The target is a bacterial HigA family antitoxin, the neutralizing partner in a toxin–antitoxin addiction module. The site is a mostly helical surface with adjoining loops, where hydrophobic side chains lie among charged ones.

Target sequence: MKREREPTHPGEILREDVLPALGMSVSEAARQLRVSRQALHRVLSGSSAVSADMAVRLGRFCGNGPDLWLRMQGAHDLWHAQQRLARELEHIPAHTVA

Starting antibody Fv: VH: QVQLVQSGAEVKKPGASVKVSCKASGYTFTRYAMHWVRQAPGQGLEWMGYIKPKNGNTNYHQNFKDRVTMTRDTSISTAYMELSRLRSDDTAVYYCARLLFFWTPSDPFDPWGQGTTVTVSS VL: DIVMSQSPSSLSASVGDRVTITCKSSQSLYDDDYYDYRLAWYQQKPGKSPKLLIYWAEIRASGVPDRFSGSGSGTDFTLTISSLQPEDFATYYCQQTSGPVTFGQGTKLEIK

Modelled complex:
Amino acid sequence: MKREREPTHPGEILREDVLPALGMSVSEAARQLRVSRQALHRVLSGSSAVSADMAVRLGRFCGNGPDLWLRMQGAHDLWHAQQRLARELEHIPAHTVA
Amino acid sequence: QVQLVQSGAEVKKPGASVKVSCKASGYTFTRYAMHWVRQAPGQGLEWMGYIKPKNGNTNYHQNFKDRVTMTRDTSISTAYMELSRLRSDDTAVYYCARLLFFWTPSDPFDPWGQGTTVTVSS
Amino acid sequence: DIVMSQSPSSLSASVGDRVTITCKSSQSLYDDDYYDYRLAWYQQKPGKSPKLLIYWAEIRASGVPDRFSGSGSGTDFTLTISSLQPEDFATYYCQQTSGPVTFGQGTKLEIK
Repeated sequence: MKREREPTHPGEILREDVLPALGMSVSEAARQLRVSRQALHRVLSGSSAVSADMAVRLGRFCGNGPDLWLRMQGAHDLWHAQQRLARELEHIPAHTVA
Repeated sequence: QVQLVQSGAEVKKPGASVKVSCKASGYTFTRYAMHWVRQAPGQGLEWMGYIKPKNGNTNYHQNFKDRVTMTRDTSISTAYMELSRLRSDDTAVYYCARLLFFWTPSDPFDPWGQGTTVTVSS
Repeated sequence: DIVMSQSPSSLSASVGDRVTITCKSSQSLYDDDYYDYRLAWYQQKPGKSPKLLIYWAEIRASGVPDRFSGSGSGTDFTLTISSLQPEDFATYYCQQTSGPVTFGQGTKLEIK
């Protein structure tokens, strides 16, 4: 499977889907998640990754468990690393077994 | 704990209407879309549509669009599905089913109601 | 509508067997925004409502035993029961939610 565009950061799902569906402010969400308002803002903006701890909190908060949040963050980070390392990868030999 | 309890079995004649109720408990009714699915005897599952309880907005499958009406009463946490101009091939078990997550637009269903048998015979 | 084709239509197996049921969709079920496939598996016993087993192709729903697993990508998906138990005889359905909801025609699993 080939990804053609930048993966959505999990913070965008929270900002655009979760919080609006709840009608909940960032301040109230931070209180319920038991994180600082600043930490939550960073996740919502995409400037901080969803850590394992945050994924567990979000999993309970959203009802879906931690796996989606970690997979989204992983997909996002992997895509950006592949873009950043594109030229370097040309110099790394591939040891493939058919 | 989360439950969907449906109204009892119905026997109808061709041309009549049936209205099936689905009472929700154990969760915030207005946060989750409610879907309706039917199953004819010995056959598979056929999606009919959904309602968003918060605002009453509906989305019906084209096969039912001109005969189905989905409504809700948020004061008693109850969704309704009404099918009009019944035919014998509308004989089926009708299920309500909740969208799994409140925040996604298209996901699977959990839980399901126990089903309501509607028999249409002359 | 997206067509969901299951195989086999019916299957007989013994307790302890590994069972695989497949589901093919007429188009990809991948969701670029959620990084997952909009595919679920349900179990239905006679006279009962469907029970969710697997969602997003591979995530077990709450309370579902470890012997049930889902896999696949694109248009090809499988449900596997690693060690069949007597309570697992039922009809199994796949479901897509990428477009207007559709289900596979079902696979009836019978115990020998």

All structures and binding effects here are predictions, and nothing has been measured. Numbering runs sequentially along each chain, and antibody residues are marked heavy or light. Each mutant is built on and compared with the current lead, initially the starting Fv, for which the model gives no reliable pose.

## Mutant 1: heavy 101

In silico, heavy F101H should lower affinity for the target. This CDR-H3 substitution puts a smaller, more polar ring in place of phenylalanine. Lost hydrophobic surface may be the cost, but neither version docks convincingly enough to tell.

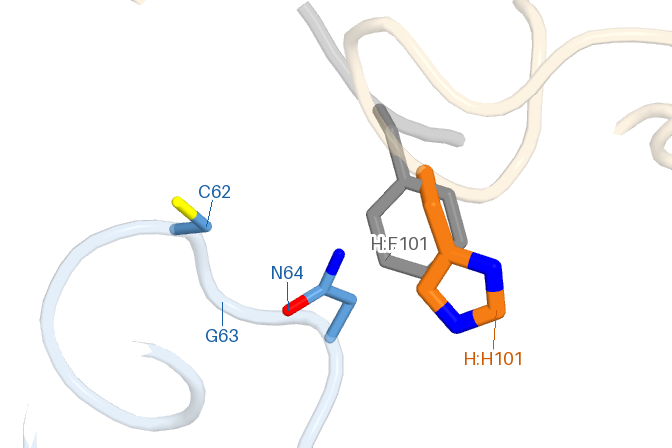
Heavy F101H with target C62, G63 and N64; close-ups show the old side chain gray, the new one orange and target residues blue. Each close-up shows one of several predicted models, with close polar atoms joined by dashes; the discussion ignores those that don't recur across predictions.

## Mutant 2: heavy 31 and 101

Heavy R31F + heavy F101T is worth a look, because predicted binding hardly moves. CDR-H1 trades a charge for a ring while CDR-H3 loses a ring. With no dependable pose, two harmless changes look the same as two that cancel. Neither is kept.

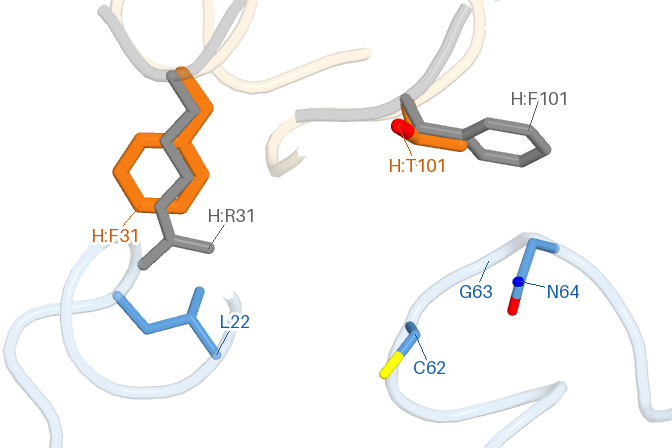
Heavy R31F + heavy F101T with target L22, C62, G63 and N64.

## Mutant 3: light 34

Light Y34R, within CDR-L1, is predicted to disfavor binding. A flexible cation may be a poor stand-in for the phenol ring, though there are no trustworthy contacts to support that reading.

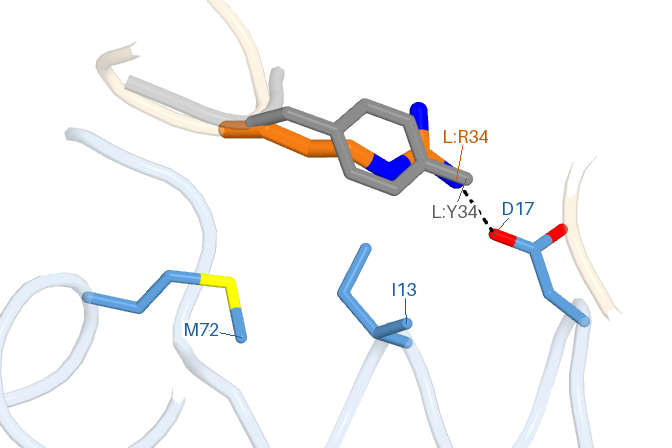
Light Y34R with target I13, D17 and M72.

## Mutant 4: heavy 103

The Fv bearing heavy W103V is expected to engage the target less tightly than the current lead does. Valine removes much of the bulk at this CDR-H3 position, along with the indole hydrogen-bond donor. The pose remains unresolved.

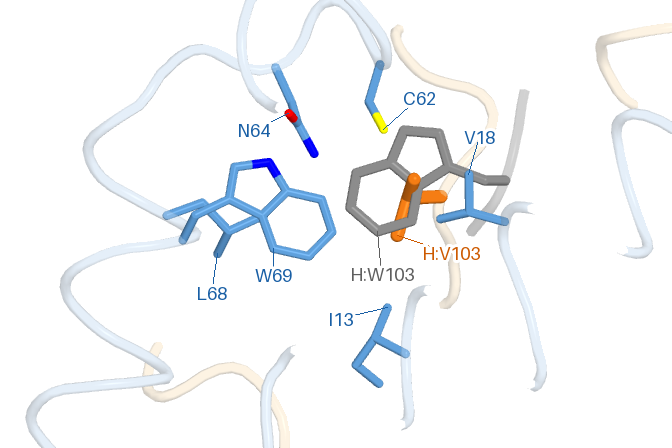
Heavy W103V with target I13, V18, C62, N64, L68 and W69.

## Mutant 5: light 30 and 37

In silico, light Y30M + light Y37I should leave affinity about where it is. This CDR-L1 mutant does settle into a pose, with light M30 against target M1 and light I37 making no lasting contact. That brings no clear advantage, so the starting Fv stays the current lead.

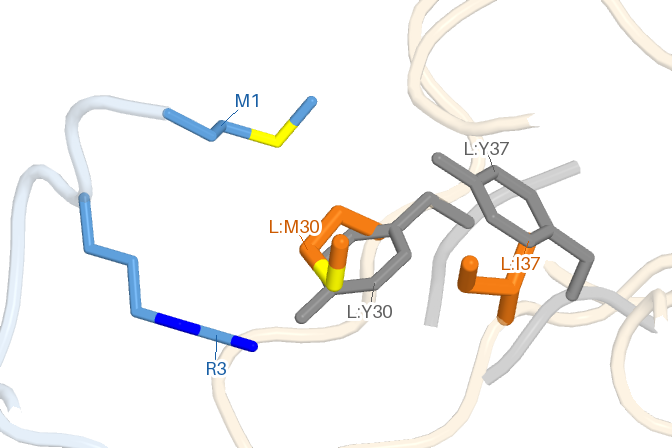
Light Y30M + light Y37I with target M1 and R3.

## Mutant 6: heavy 103

Heavy W103I deserves a look, because it impairs computed binding. Isoleucine, like valine, is hydrophobic and branched, so hydrophobicity alone seems insufficient to replace the indole. The docking is too uncertain to say more.

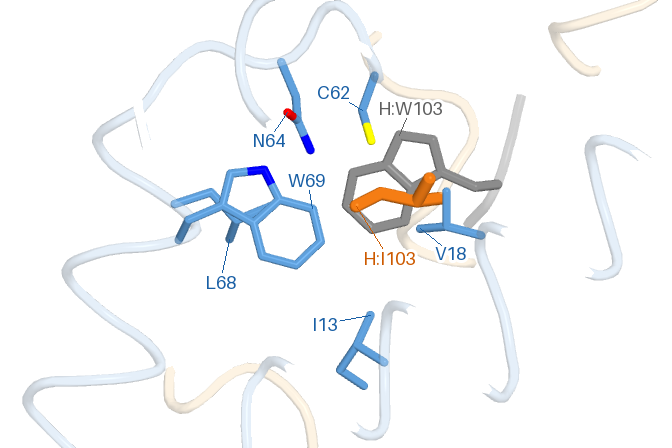
Heavy W103I with target I13, V18, C62, N64, L68 and W69.

## Mutant 7: heavy 103 and light 33

Heavy W103R + light D33Y, in CDR-H3 and CDR-L1, disfavors binding in the model. The result fits the earlier losses of this tryptophan, but with paired substitutions and no reliable geometry, neither can take the blame alone.

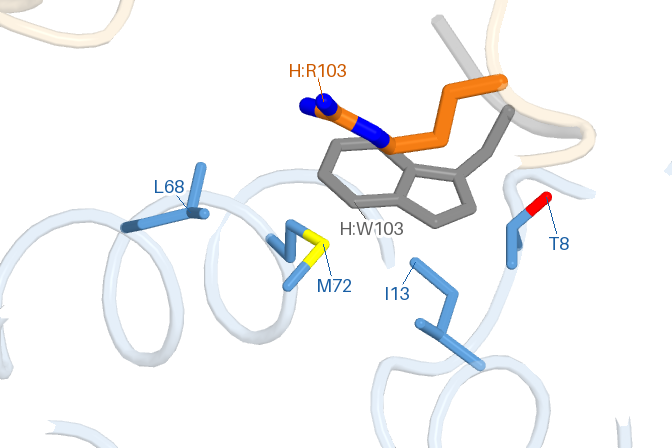
Heavy W103R, with the old binder laid onto the new pose, beside target T8, I13, L68 and M72.

## Mutant 8: light 33 and 59

The Fv bearing light D33R + light I59F is predicted to engage the target far more tightly than the current lead does. An uncertain pose becomes a defined one. Light R33 forms salt bridges with target E12 and D17 and rests on target I13; an aspartate would presumably be repelled by this acidic patch. In CDR-L2, light F59 lays its ring against target D67 and R71. Either substitution could supply much of the gain, and both carry forward.

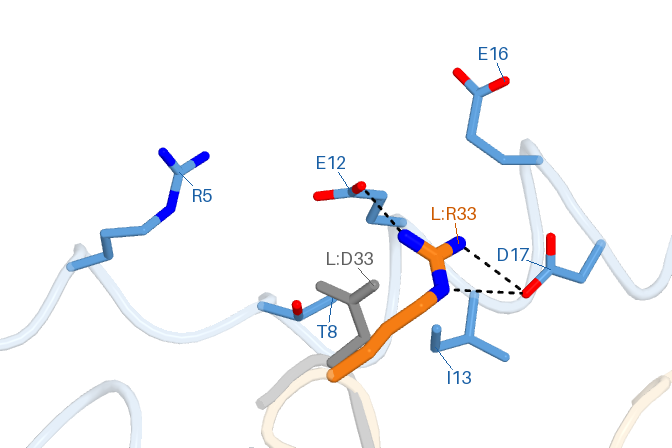
Light D33R with target R5, T8, E12, I13, E16 and D17.

## Mutant 9: light 36

In silico, light D36L should raise affinity greatly. The CDR-L1 aspartate only grazes target R71, whereas leucine packs against target L68, which heavy W103 stops touching. Covering a hydrophobic helix residue with leucine, and no longer holding a poorly paired carboxylate at the interface, probably explains the gain. The substitution joins the current lead.

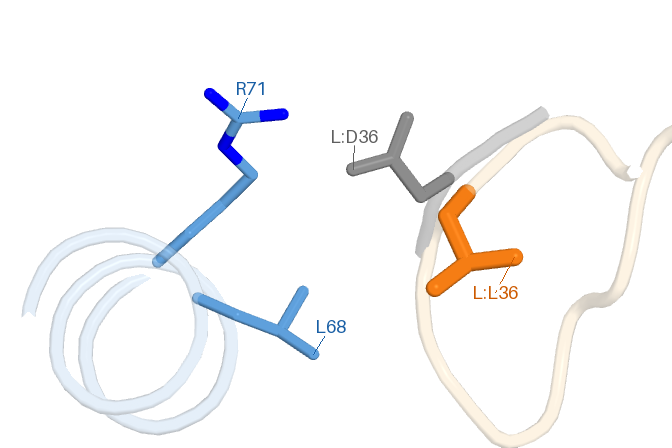
Light D36L with target L68 and R71.

## Mutant 10: heavy 99 and light 30

Heavy L99Q + light Y30F merits attention, because it improves predicted binding. Heavy 99, in CDR-H3, has no persistent target contact as either residue, and light 30 loses its contact with target M1 along with its hydroxyl. Nearby, light Y35 gives up target P7 and picks up target R71. These contacts do not readily explain the improvement, but both substitutions are kept.

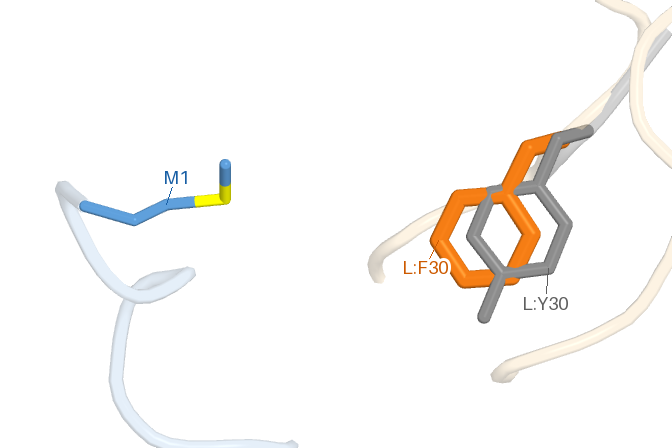
Light Y30F with target M1.

## Mutant 11: light 33 and 58

Light R33V + light E58M, in CDR-L1 and CDR-L2, is expected to disfavor binding. Valine keeps the backbone hydrogen bond to target T8 but loses the salt bridges to target E12 and D17 and the packing on target I13. Methionine merely brushes target R71, where glutamate makes a salt bridge, and light Y35 and light F59 also let go of that arginine. Either set of losses could account for the decline.

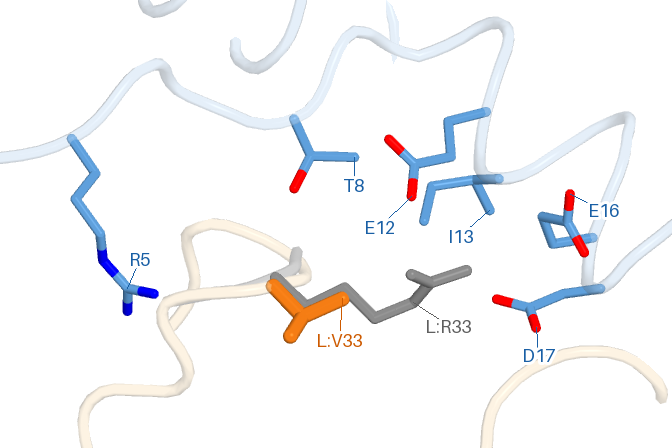
Light R33V with target R5, T8, E12, I13, E16 and D17.

## Mutant 12: light 34

The Fv bearing light Y34V is modelled as engaging the target less tightly than the current lead does. Valine still touches target I13 but cannot make tyrosine's hydrogen bond to target D17. Elsewhere, light Y35 shifts from target R71 back to P7, and heavy W103 regains target L68. Since arginine also fares worse here in the starting Fv, the position seems to favor a ring that both packs and places a donor.

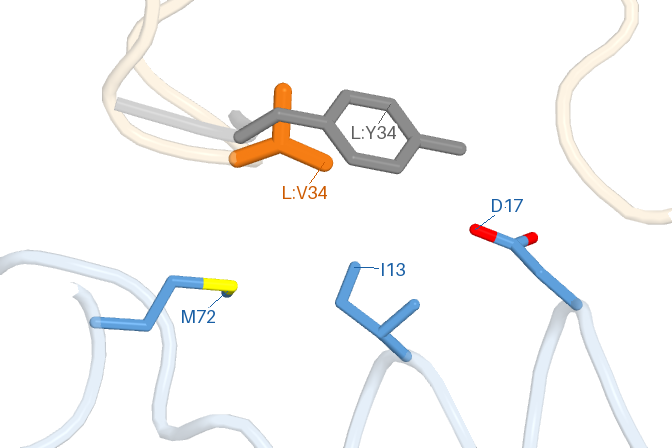
Light Y34V with target I13, D17 and M72.

## Mutant 13: heavy 103 and light 58

In silico, heavy W103Y + light E58D should not appreciably alter affinity. The tryptophan nestles among target I13, V18, C62, N64 and W69 and hydrogen-bonds to the backbone of target C62. Tyrosine retains target V18 and C62 and bonds to target N64 instead, while the shorter light D58 preserves the salt bridge to target R71. Light Y35 loses target R71 and light L36 loses target L68, yet the conserved chemistry apparently suffices. The current lead stands.

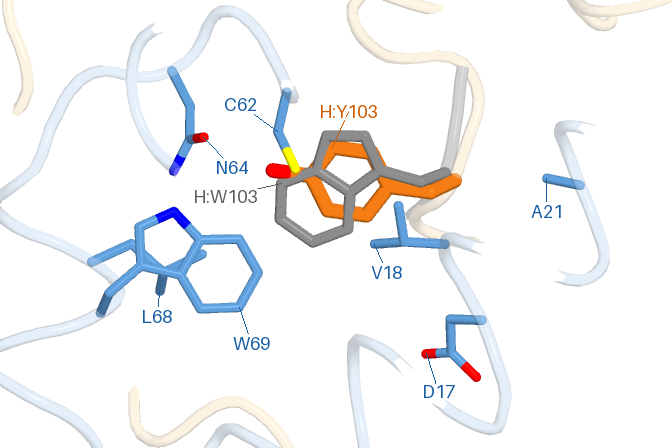
Heavy W103Y with target D17, V18, A21, C62, N64, L68 and W69.

## Mutant 14: light 35

Light Y35T is worth examining, because it improves computed binding. The CDR-L1 tyrosine lies against target R71 and A75. Threonine keeps the R71 contact and adds a hydrogen bond to target R3, which light F30 now touches too. A small polar side chain may help secure the target's N-terminal segment. This mutant becomes the current lead.

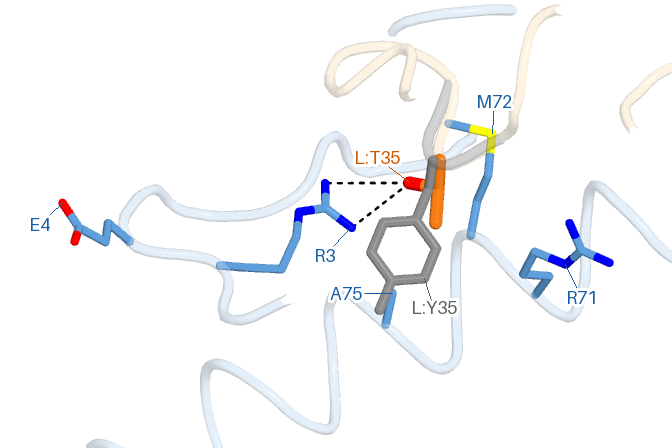
Light Y35T with target R3, E4, R71, M72 and A75.

## Mutant 15: light 33

Light R33W, within CDR-L1, has a roughly neutral influence on predicted binding. The salt bridges go, but tryptophan keeps the backbone bond to target T8, spreads over target T8, E12, I13 and E16, and hydrogen-bonds to target D17. Light D32 gains a backbone bond to target R5 and light F59 reaches target L68, while light T35 loses target R71. Broader packing and new hydrogen bonds seem able to replace charge pairing. Arginine stays.

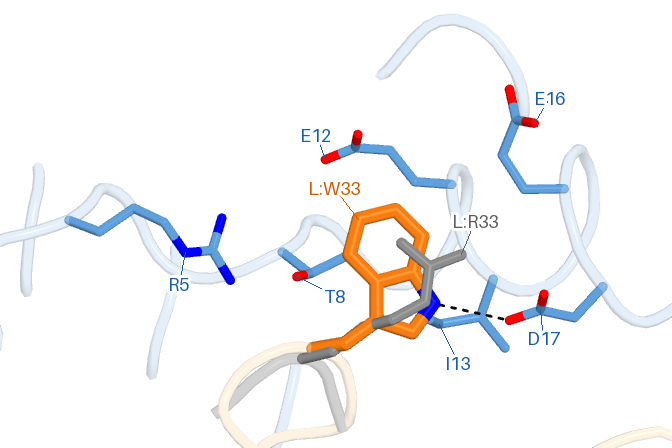
Light R33W with target R5, T8, E12, I13, E16 and D17.

## Mutant 16: heavy 101 and 103

The Fv bearing heavy F101L + heavy W103Y is predicted to engage the target far less tightly than the current lead does. Phenylalanine covers target G63 and N64, while leucine reaches only N64. Tyrosine packs on target I13, D17, V18 and C62 and bonds to target N64, but loses target W69 and the bond to the C62 backbone. Light T35, L36 and W56 lose target R71, L68 and N64 respectively, although light F59 gains target L68.

Heavy W103Y is tolerated in mutant 13, so suspicion falls on heavy F101L or the combination, though the backgrounds differ. Neither substitution is kept.

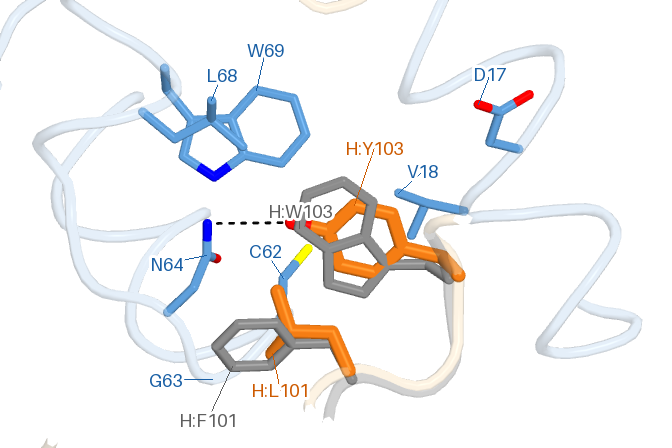
Heavy F101L + heavy W103Y with target D17, V18, C62, G63, N64, L68 and W69.

## What the target favors

The best design is mutant 14, carrying heavy L99Q + light Y30F + light D33R + light Y35T + light D36L + light I59F. It has a confidently modelled interface and is predicted to bind far better than the starting Fv.

Its sequence: VH: QVQLVQSGAEVKKPGASVKVSCKASGYTFTRYAMHWVRQAPGQGLEWMGYIKPKNGNTNYHQNFKDRVTMTRDTSISTAYMELSRLRSDDTAVYYCARQLFFWTPSDPFDPWGQGTTVTVSS VL: DIVMSQSPSSLSASVGDRVTITCKSSQSLFDDRYTLYRLAWYQQKPGKSPKLLIYWAEFRASGVPDRFSGSGSGTDFTLTISSLQPEDFATYYCQQTSGPVTFGQGTKLEIK

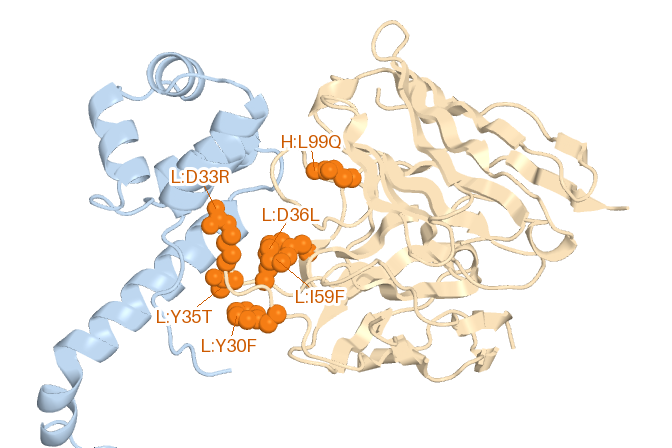
The whole final complex, with the target pale blue, the binder pale orange and side chains that differ from the start as orange spheres.

The predictions favor an aromatic CDR-H3: heavy F101 over target G63 and N64, heavy F102 on target V18, A21, L22 and C62, and heavy W103 combining hydrophobic packing with a hydrogen bond.

On the light chain, they favor large hydrogen-bond donors facing the acidic helix around target D17: arginine or tryptophan at light 33 and tyrosine at light 34. Target L68 suits hydrophobic partners, light L36 and light W56, while target R71 takes an acid at light 58 and the ring of light F59. Target R3 is held by the small polar light T35, a salt bridge from light D32 and packing from light F30.

They argue against aspartate at light 36 and probably light 33, valine or arginine at light 34, branched aliphatics at heavy 103, and histidine at heavy 101. They also disfavor shrinking heavy 101 and 103 together, or stripping the salt bridges at light 33 and 58 with nothing to replace them.